Problem set: designing a minibinder against a bacterial cyclic nucleotide-binding domain-containing protein

The target is a cyclic nucleotide-binding domain-containing protein from Bacteria.
Target sequence: MSMAMDINTALQNNYLMQGLNVAQISMIAQIASNQEFNGGDTLVRQFAKDADLMIVLEGTAKIKGFSGEEIAQAGPGSVIGEMSLIDDKPRSATVTAAGNVKVASIPHNDLWALMNNEPEIAKVILLNISRILTARLRAANVALDSVVKID
Starting binder, the first incumbent: SERDEIRELIEDAIEEMKDKFGDRAEDLYNFFEDTDDPDDALATLLIAQLYIMAEKGISSESLNQFISVVRNFIKDNPELSAILDDFVEDLQ

Predicted starting complex, target first:
């Protein structure tokens, strides 16, 4: 009996995919490839630019901050690397496998290519991206305001 | 509703872009107010987001991917295509 989460279920629960129907989710799942990692393996290196979107299907990944401390864990259903789809800043975190980890990986360019070919998928994903961008702009403006006032 | 959400997102984006792109912000808002087509409303939001991405220094690679997808799904609307062309020219 498998403990792994189905990729269609994992995609359906991701905020970037909210609003896609089952057939559209299946199309995204079909461009994904499976990867497996052993405990201690690196899934994402800090400062990498060509990272895939990764969806955890089984196991637990550890997310380590710039200083090397564990700041979060990613279990089945979690998505890694979604913000690098629209922001090409280097990764600020290293992601390592806690034990055996299975992921589905989607290269960013393949997702953009799919969106170019599937306008109805693109509309949903781009609206979700717009929600994220607006939230990040509000957060950045607050942080900048604080730094400028102090400095 | 989705239109109300898109309006709020557009208003936020237009406020952000007004300092550098005030005339463009006004054009986008007027287009949004004149359209009943939800796809056109979304396209208007996406073009506003492109202006913000350019202001914030998002890389040419990410920006071109975004432009490509937006252009592809609005290609049957000549008014929106012209607005997107204005954005591309403003990048020069």
Nothing here was measured in a laboratory: the structures are computed, and each effect is called from how favorably a structure prediction model rates the interface.

1. Problem: The first candidate carries E5->Q + F66->S, one substitution in the binder's helix 1 and one in its helix 4. How does it compare with the starting design? Solution: It is predicted to destabilize the complex strongly, so the incumbent stays. E5 forms a salt bridge with the target's R131, and Q5 keeps only a hydrogen bond there. F66 packs against the target's W112 and L126, whereas S66 makes only slight contact with I86 and W112. A small polar side chain probably cannot replace the broad aromatic surface of phenylalanine, though the pair does not separate the two effects.

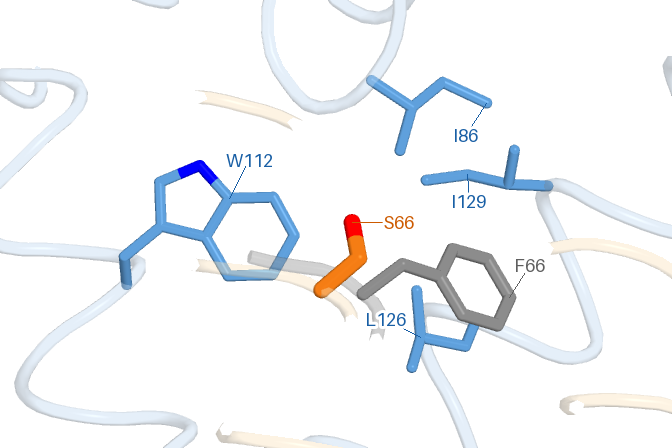
Close-up of F66->S, with the old side chain in gray, the new one in orange and the target's residues, including W112 and L126, in blue. Each close-up shows one of several predicted models, with close polar atoms joined by dashes; a bond that most other predictions lack is treated as absent in the text.

2. Problem: I6->V + L9->V trims two hydrophobic side chains in the binder's helix 1. Can this helix afford to be slimmer? Solution: Predicted affinity decreases sharply, and the incumbent is kept. L9 packs on the target's R131 and T134, but V9 holds no steady contact. I6 has only a faint contact with L127 to lose. Nearby, D12 also stops packing on T134. Valine is hydrophobic too, so the likelier problem is its shorter reach, with most of the lost contact at position 9.

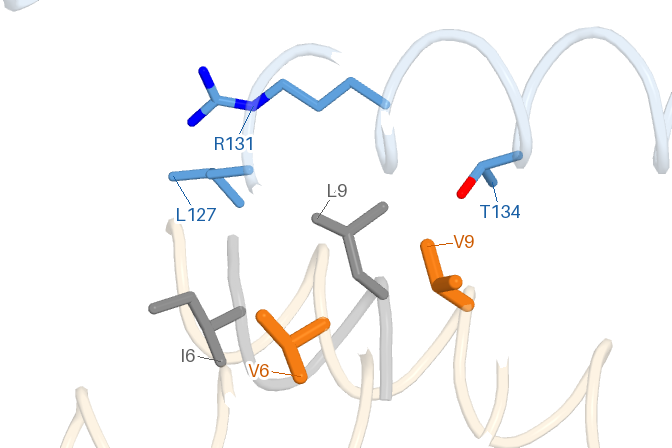
Close-up of L9->V and I6->V, with the target's L127, R131 and T134.

3. Problem: L9->T + Q49->L + S68->N touches helices 1, 3 and 4 of the binder at once. What happens when polarity is shuffled this way? Solution: The candidate underperforms the incumbent in silico by a wide margin and is set aside. T9 still packs on the target's T134 but no longer on R131. L49 keeps its packing on S130 and gives up a hydrogen bond to T134, while N68 loses the hydrogen bond that S68 makes to N116. Each site gives something up, and a plausible contributor is the smaller hydrophobic surface of threonine at position 9; the trio cannot be untangled here.

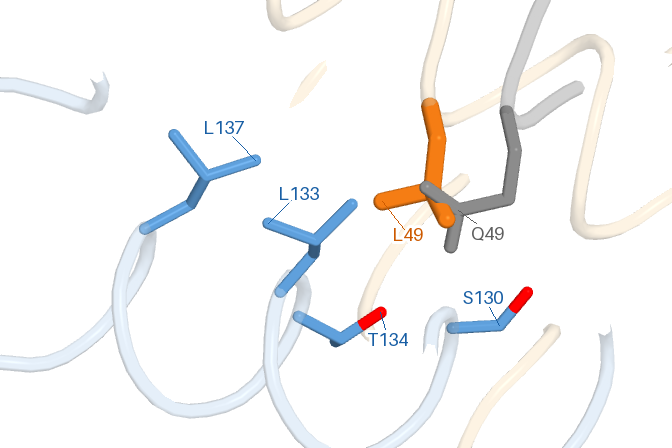
Close-up of Q49->L, with the target's S130, L133, T134 and L137.

4. Problem: E16->K + D39->I + V69->S changes helices 1, 3 and 4 of the binder. Does the complex tolerate it? Solution: The predicted effect is strongly negative, and the incumbent remains. The model no longer places the binder with any confidence, so the new contacts cannot be read. In the incumbent, E16 has no steady partner, D39 forms a salt bridge with the target's K123, and V69 packs on W112, M115, N116 and L126. Losing an acid beside a lysine and a hydrophobic side chain beside a tryptophan may both hurt, but neither can be singled out.

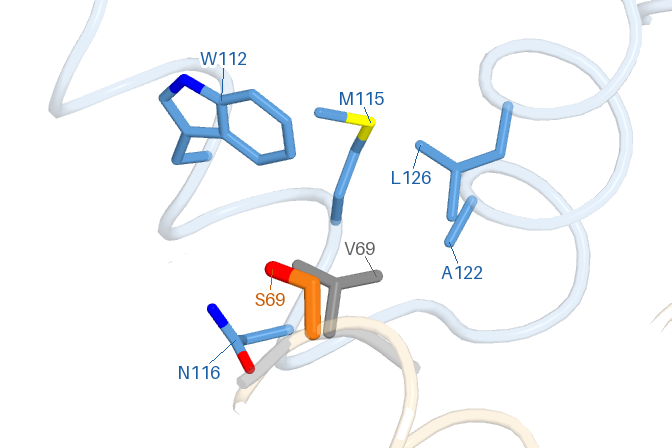
Close-up of V69->S, the variant laid onto the earlier design's pose, with the target's W112, M115, N116, A122 and L126.

5. Problem: E16->I + I52->F adds hydrophobic bulk in the binder's helices 1 and 3. Is more surface worth having here? Solution: The candidate is predicted to be neutral, so the incumbent is not replaced. I16 gains packing on the target's L137, which E16 does not steadily touch, and F52 packs on L133 as well as the L137 that I52 already reaches. The added contacts look favorable on paper, yet they do not explain why no gain follows.

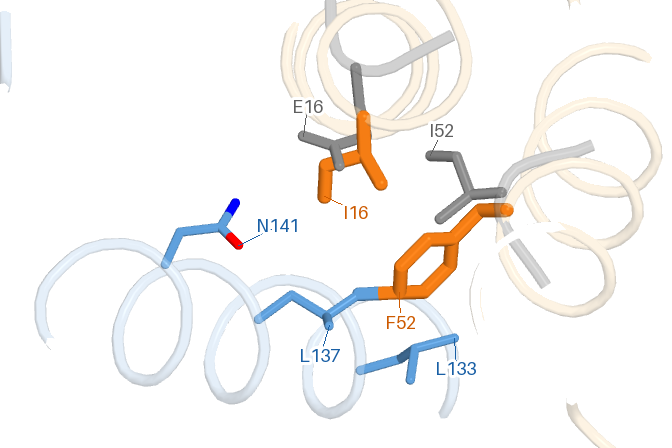
Close-up of I52->F and E16->I, with the target's L133, L137 and N141.

6. Problem: K56->Q + Q65->K + N77->H alters helix 3, helix 4 and a loop of the binder. Would such mild changes register at all? Solution: They do: the candidate outperforms the incumbent in silico and becomes the new incumbent. K65 keeps both contacts that Q65 makes, a hydrogen bond to the target's N109 and packing on W112. Q56 drops a marginal touch on L137, and position 77 has no steady contact before or after. The contacts barely move, so they do not account for the improvement, and no single substitution can claim it.

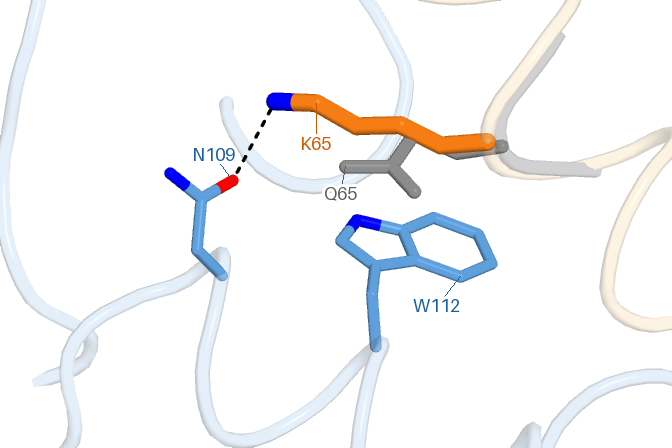
Close-up of Q65->K, with the target's N109 and W112.

7. Problem: On the new incumbent, D12->V + L45->F changes helices 1 and 3 of the binder. Can hydrophobic contact stand in for charge at position 12? Solution: Not in this pairing: the candidate is predicted to be deleterious, and the incumbent holds. D12 packs on the target's T134 and forms a salt bridge with R138; V12 packs on T134 and L137 but leaves R138 alone. F45 still packs on S130, as L45 does. Losing all contact with R138 may be part of the cost, although L45->F could contribute.

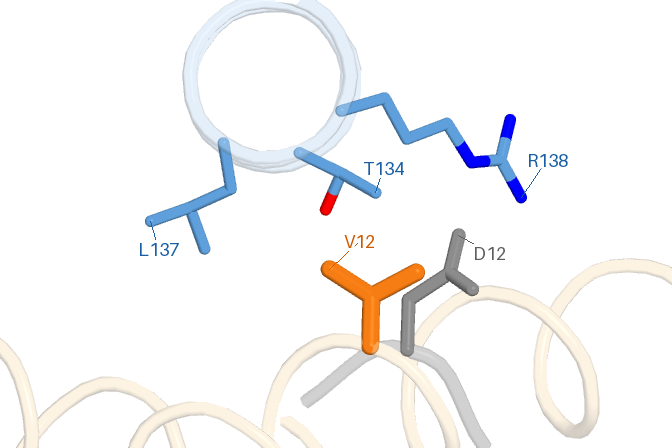
Close-up of D12->V, with the target's T134, L137 and R138.

8. Problem: E5->P + Q49->N places a proline in the binder's helix 1 and shortens an amide side chain in helix 3. What should be expected? Solution: Predicted affinity drops steeply, leaving the incumbent in place. P5 has no steady contact, so the salt bridge from E5 to the target's R131 disappears. N49 still packs on S130 and L133, but its hydrogen bond goes to S130, where Q49 bonds to T134. Proline fits poorly within helices and has no charge to offer R131, which makes it the likelier culprit, not a proven one.

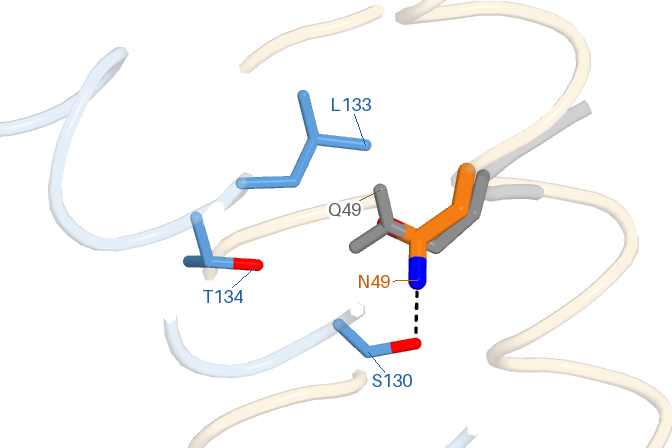
Close-up of Q49->N, with the target's S130, L133 and T134.

9. Problem: L9->N + D39->S replaces a hydrophobic residue in the binder's helix 1 and an acid in helix 3 with polar, uncharged ones. Do they serve as well? Solution: They are predicted to destabilize the complex severely, and the incumbent is retained. L9 packs on the target's R131 and T134, while N9 only grazes T134. D39 has a salt bridge with K123, and S39 scarcely reaches that lysine. Hydrophobic contact is lost at one site and charge pairing at the other, so both probably matter, in unknown proportion.

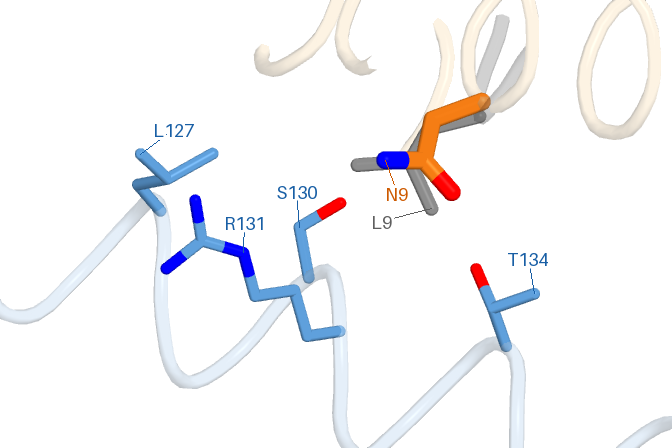
Close-up of L9->N, with the target's L127, S130, R131 and T134.

10. Problem: V69->I + F73->R changes two positions in the binder's helix 4, one conservatively and one drastically. Which way does the prediction go? Solution: The predicted effect is negative, and the incumbent survives. I69 packs on the same target residues as V69, namely W112, M115, N116 and L126, though a hydrogen bond from the binder's backbone to N116 is lost. F73 packs on K123; R73 instead hydrogen-bonds to the backbone of P119. Bringing a positive arginine near the positive K123 may be unfavorable, and the salt bridge from D39 to K123 is also gone.

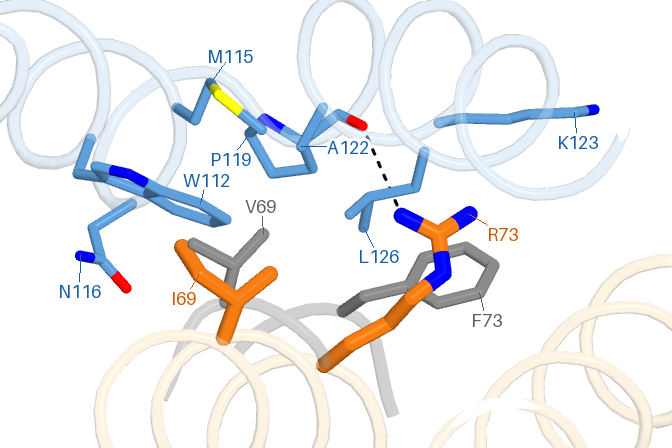
Close-up of V69->I and F73->R, with target residues including W112, N116, P119 and K123.

11. Problem: D12->E + S62->I lengthens an acid in the binder's helix 1 and makes a helix 4 position hydrophobic. Does either site have room? Solution: The candidate is predicted to be beneficial and takes over as the incumbent. E12 preserves the packing on the target's T134 and the salt bridge with R138, and it now packs on R138 too. S62 only brushes I86 and D88, whereas I62 packs on I86, D87 and D88. Extra hydrophobic surface beside I86 is a reasonable explanation, but the two substitutions arrive together and share the result.

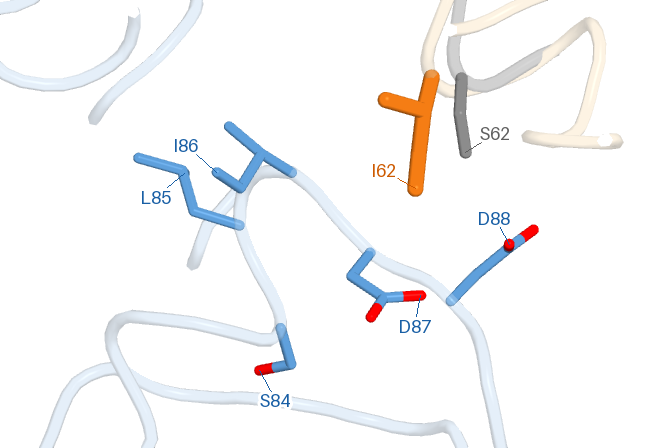
Close-up of S62->I, with the target's S84, L85, I86, D87 and D88.

12. Problem: E5->W + S68->P brings a large aromatic into the binder's helix 1 and a proline into helix 4. Can the tryptophan earn its place? Solution: As a pair, they underperform the incumbent in silico, which therefore stays. W5 packs on the target's L127 and R131 but cannot form the salt bridge that E5 makes with R131. P68 scarcely meets N116, to which S68 hydrogen-bonds. Proline's poor fit within a helix is a likely part of the loss, though the pairing leaves the tryptophan's own effect unknown.

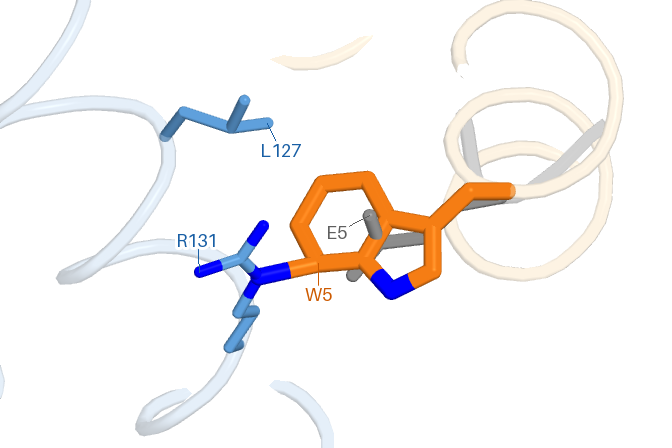
Close-up of E5->W, with the target's L127 and R131.

13. Problem: E2->I + L46->V alters the start of the binder's helix 1 and trims a leucine in helix 3. Is a smaller side chain at position 46 a handicap? Solution: Evidently not in this company: predicted affinity increases, and the candidate becomes the incumbent. V46 still packs on the target's L126, as L46 does. I2 gives up the packing of E2 on L127 for a slight touch on R131. Elsewhere, F66 now also packs on I86 and I129, and D39 packs on K123. Those added contacts may underlie the gain, but which substitution brings them is unclear.

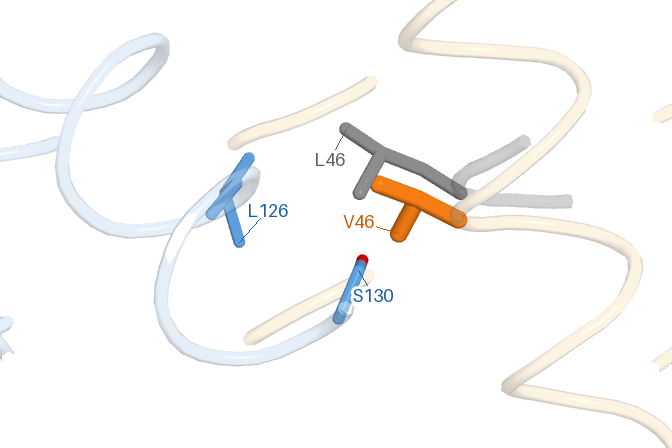
Close-up of L46->V, with the target's L126 and S130.

14. Problem: Q56->L + V70->G gives the binder's helix 3 a hydrophobic side chain and strips one from helix 4. Does the gain cover the loss? Solution: No; the candidate is predicted to be deleterious, and the incumbent is unchanged. L56 packs on the target's R136 and L137, where Q56 only skims K89. G70 loses a faint contact with L126, but the wider damage includes V46 no longer packing on L126 and L42 no longer packing on L127. Glycine tends to loosen helices, which may explain contacts failing away from the substitution itself.

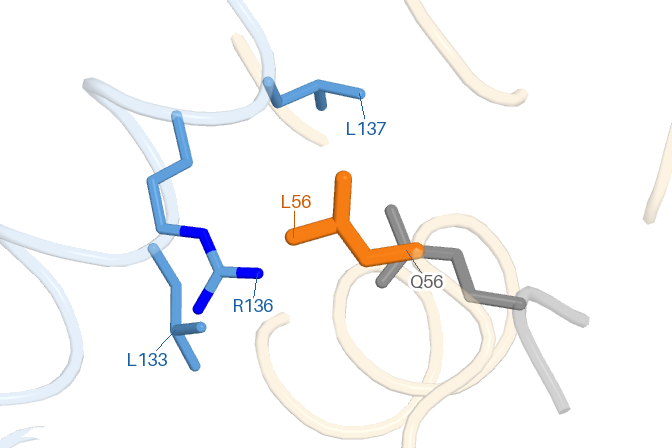
Close-up of Q56->L, with the target's L133, R136 and L137.

15. Problem: Q49->L + I74->A removes a polar group from the binder's helix 3 and shrinks a loop residue. Is the hydrogen bond at position 49 essential? Solution: Apparently not, since the predicted effect is about nil; the incumbent carries on. Q49 packs on the target's L133 and hydrogen-bonds to T134, while L49 packs on S130 and L133 without that bond. Position 74 has no steady contact either way. Added hydrophobic packing may offset the lost hydrogen bond. Q49->L is thus a less likely source of the large loss in candidate 3.

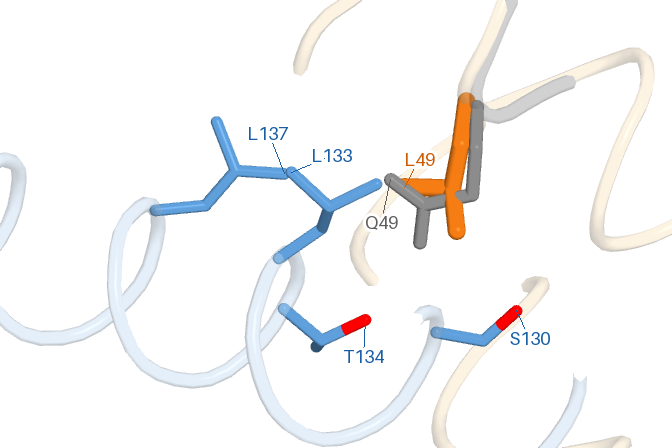
Close-up of Q49->L, with the target's S130, L133, T134 and L137.

16. Problem: E5->Q + E12->Y + E16->V removes three acids from the binder's helix 1. Must this helix be negative to face the target's arginines? Solution: The prediction says no: the trio scores as neutral, and the incumbent is kept. Q5 trades the salt bridge with R131 for a hydrogen bond. Y12 loses the salt bridge with R138 but packs on T134, L137 and R138 and hydrogen-bonds to N141. V16 lets go of L137. The tyrosine's larger contact surface may compensate for the lost charges.

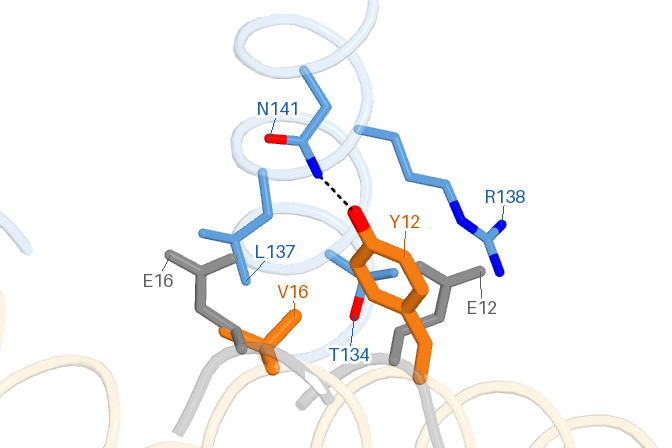
Close-up of E12->Y and E16->V, with the target's T134, L137, R138 and N141.

17. Problem: E12->L + F73->D makes position 12 in the binder's helix 1 hydrophobic and position 73 in helix 4 acidic. Do the two changes tip the balance? Solution: They leave it level, with no real change predicted, so the incumbent stands. L12 packs on the target's L137 and R138 in place of the salt bridge with R138 and the packing on T134. F73 packs on K123 and L126, while D73 barely meets P119 and K123. Leucine's contact with R138 may make up for the missing charge, though the loss at position 73 has no obvious counterweight.

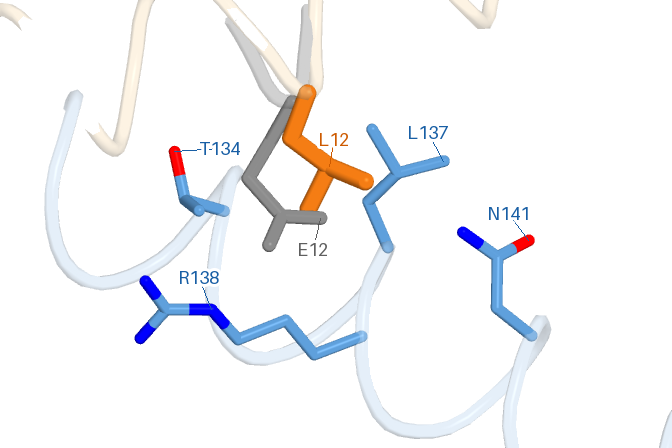
Close-up of E12->L, with the target's T134, L137, R138 and N141.

18. Problem: Q49->H + I62->T + K65->Q revisits helices 3 and 4 of the binder, undoing one earlier change at position 65. Does anything give way? Solution: Nothing appreciable does; the candidate performs on a par with the incumbent in silico and does not displace it. H49 keeps the hydrogen bond to the target's T134 and packs on S130, L133 and T134. T62 swaps the packing of I62 on I86, D87 and D88 for a hydrogen bond to D88. Q65 makes the same contacts with N109 and W112 as K65. New polar contacts may balance the lost hydrophobic ones.

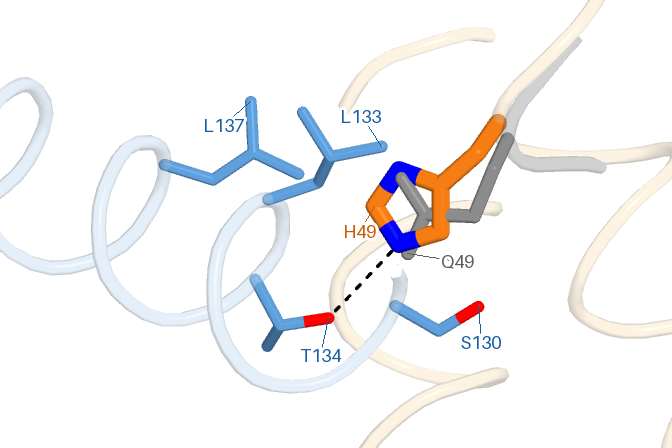
Close-up of Q49->H, with the target's S130, L133, T134 and L137.

The best design overall is candidate 13, which combines K56->Q, Q65->K, N77->H, D12->E, S62->I, E2->I and L46->V. Its predicted affinity is far better than that of the starting design.
Final binder: SIRDEIRELIEEAIEEMKDKFGDRAEDLYNFFEDTDDPDDALATLVIAQLYIMAEQGISSEILNKFISVVRNFIKDHPELSAILDDFVEDLQ

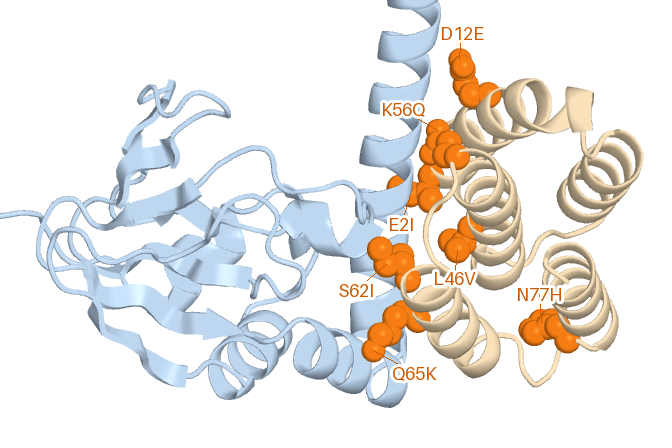
The whole final complex, with the target in pale blue, the binder in pale orange and the side chains that differ from the start as orange spheres.

What does this target want from a binder? The predictions favor a hydrophobic core flanked by charge. In helix 4, F66 and V69 meet the target's W112 and its neighbors, and small polar replacements at either position appear only in candidates that lose heavily. In helix 1, position 9 favors leucine beside R131 and T134: valine, threonine and asparagine all accompany large losses, though never alone. In helix 3, a hydrophobic residue at 46 suits L126, and valine serves there.

Among charged positions, D39 beside K123 looks worth keeping, since both candidates that replace it fall far behind, each with other changes. Position 12 is more flexible: glutamate pairs with R138, and tyrosine and leucine, which still touch that arginine, sit in neutral combinations. At position 5, glutamate pairs with R131, and glutamine is tolerated in one neutral trio.

Several sites are forgiving. Position 49 accepts leucine or histidine, position 65 accepts lysine or glutamine, and position 62 accepts isoleucine or threonine, all within neutral or better combinations. What the predictions advise against is proline within helices 1 and 4, glycine at position 70, and arginine at position 73 near K123. Because every candidate combines substitutions, these cautions are leads to test singly, not settled rules.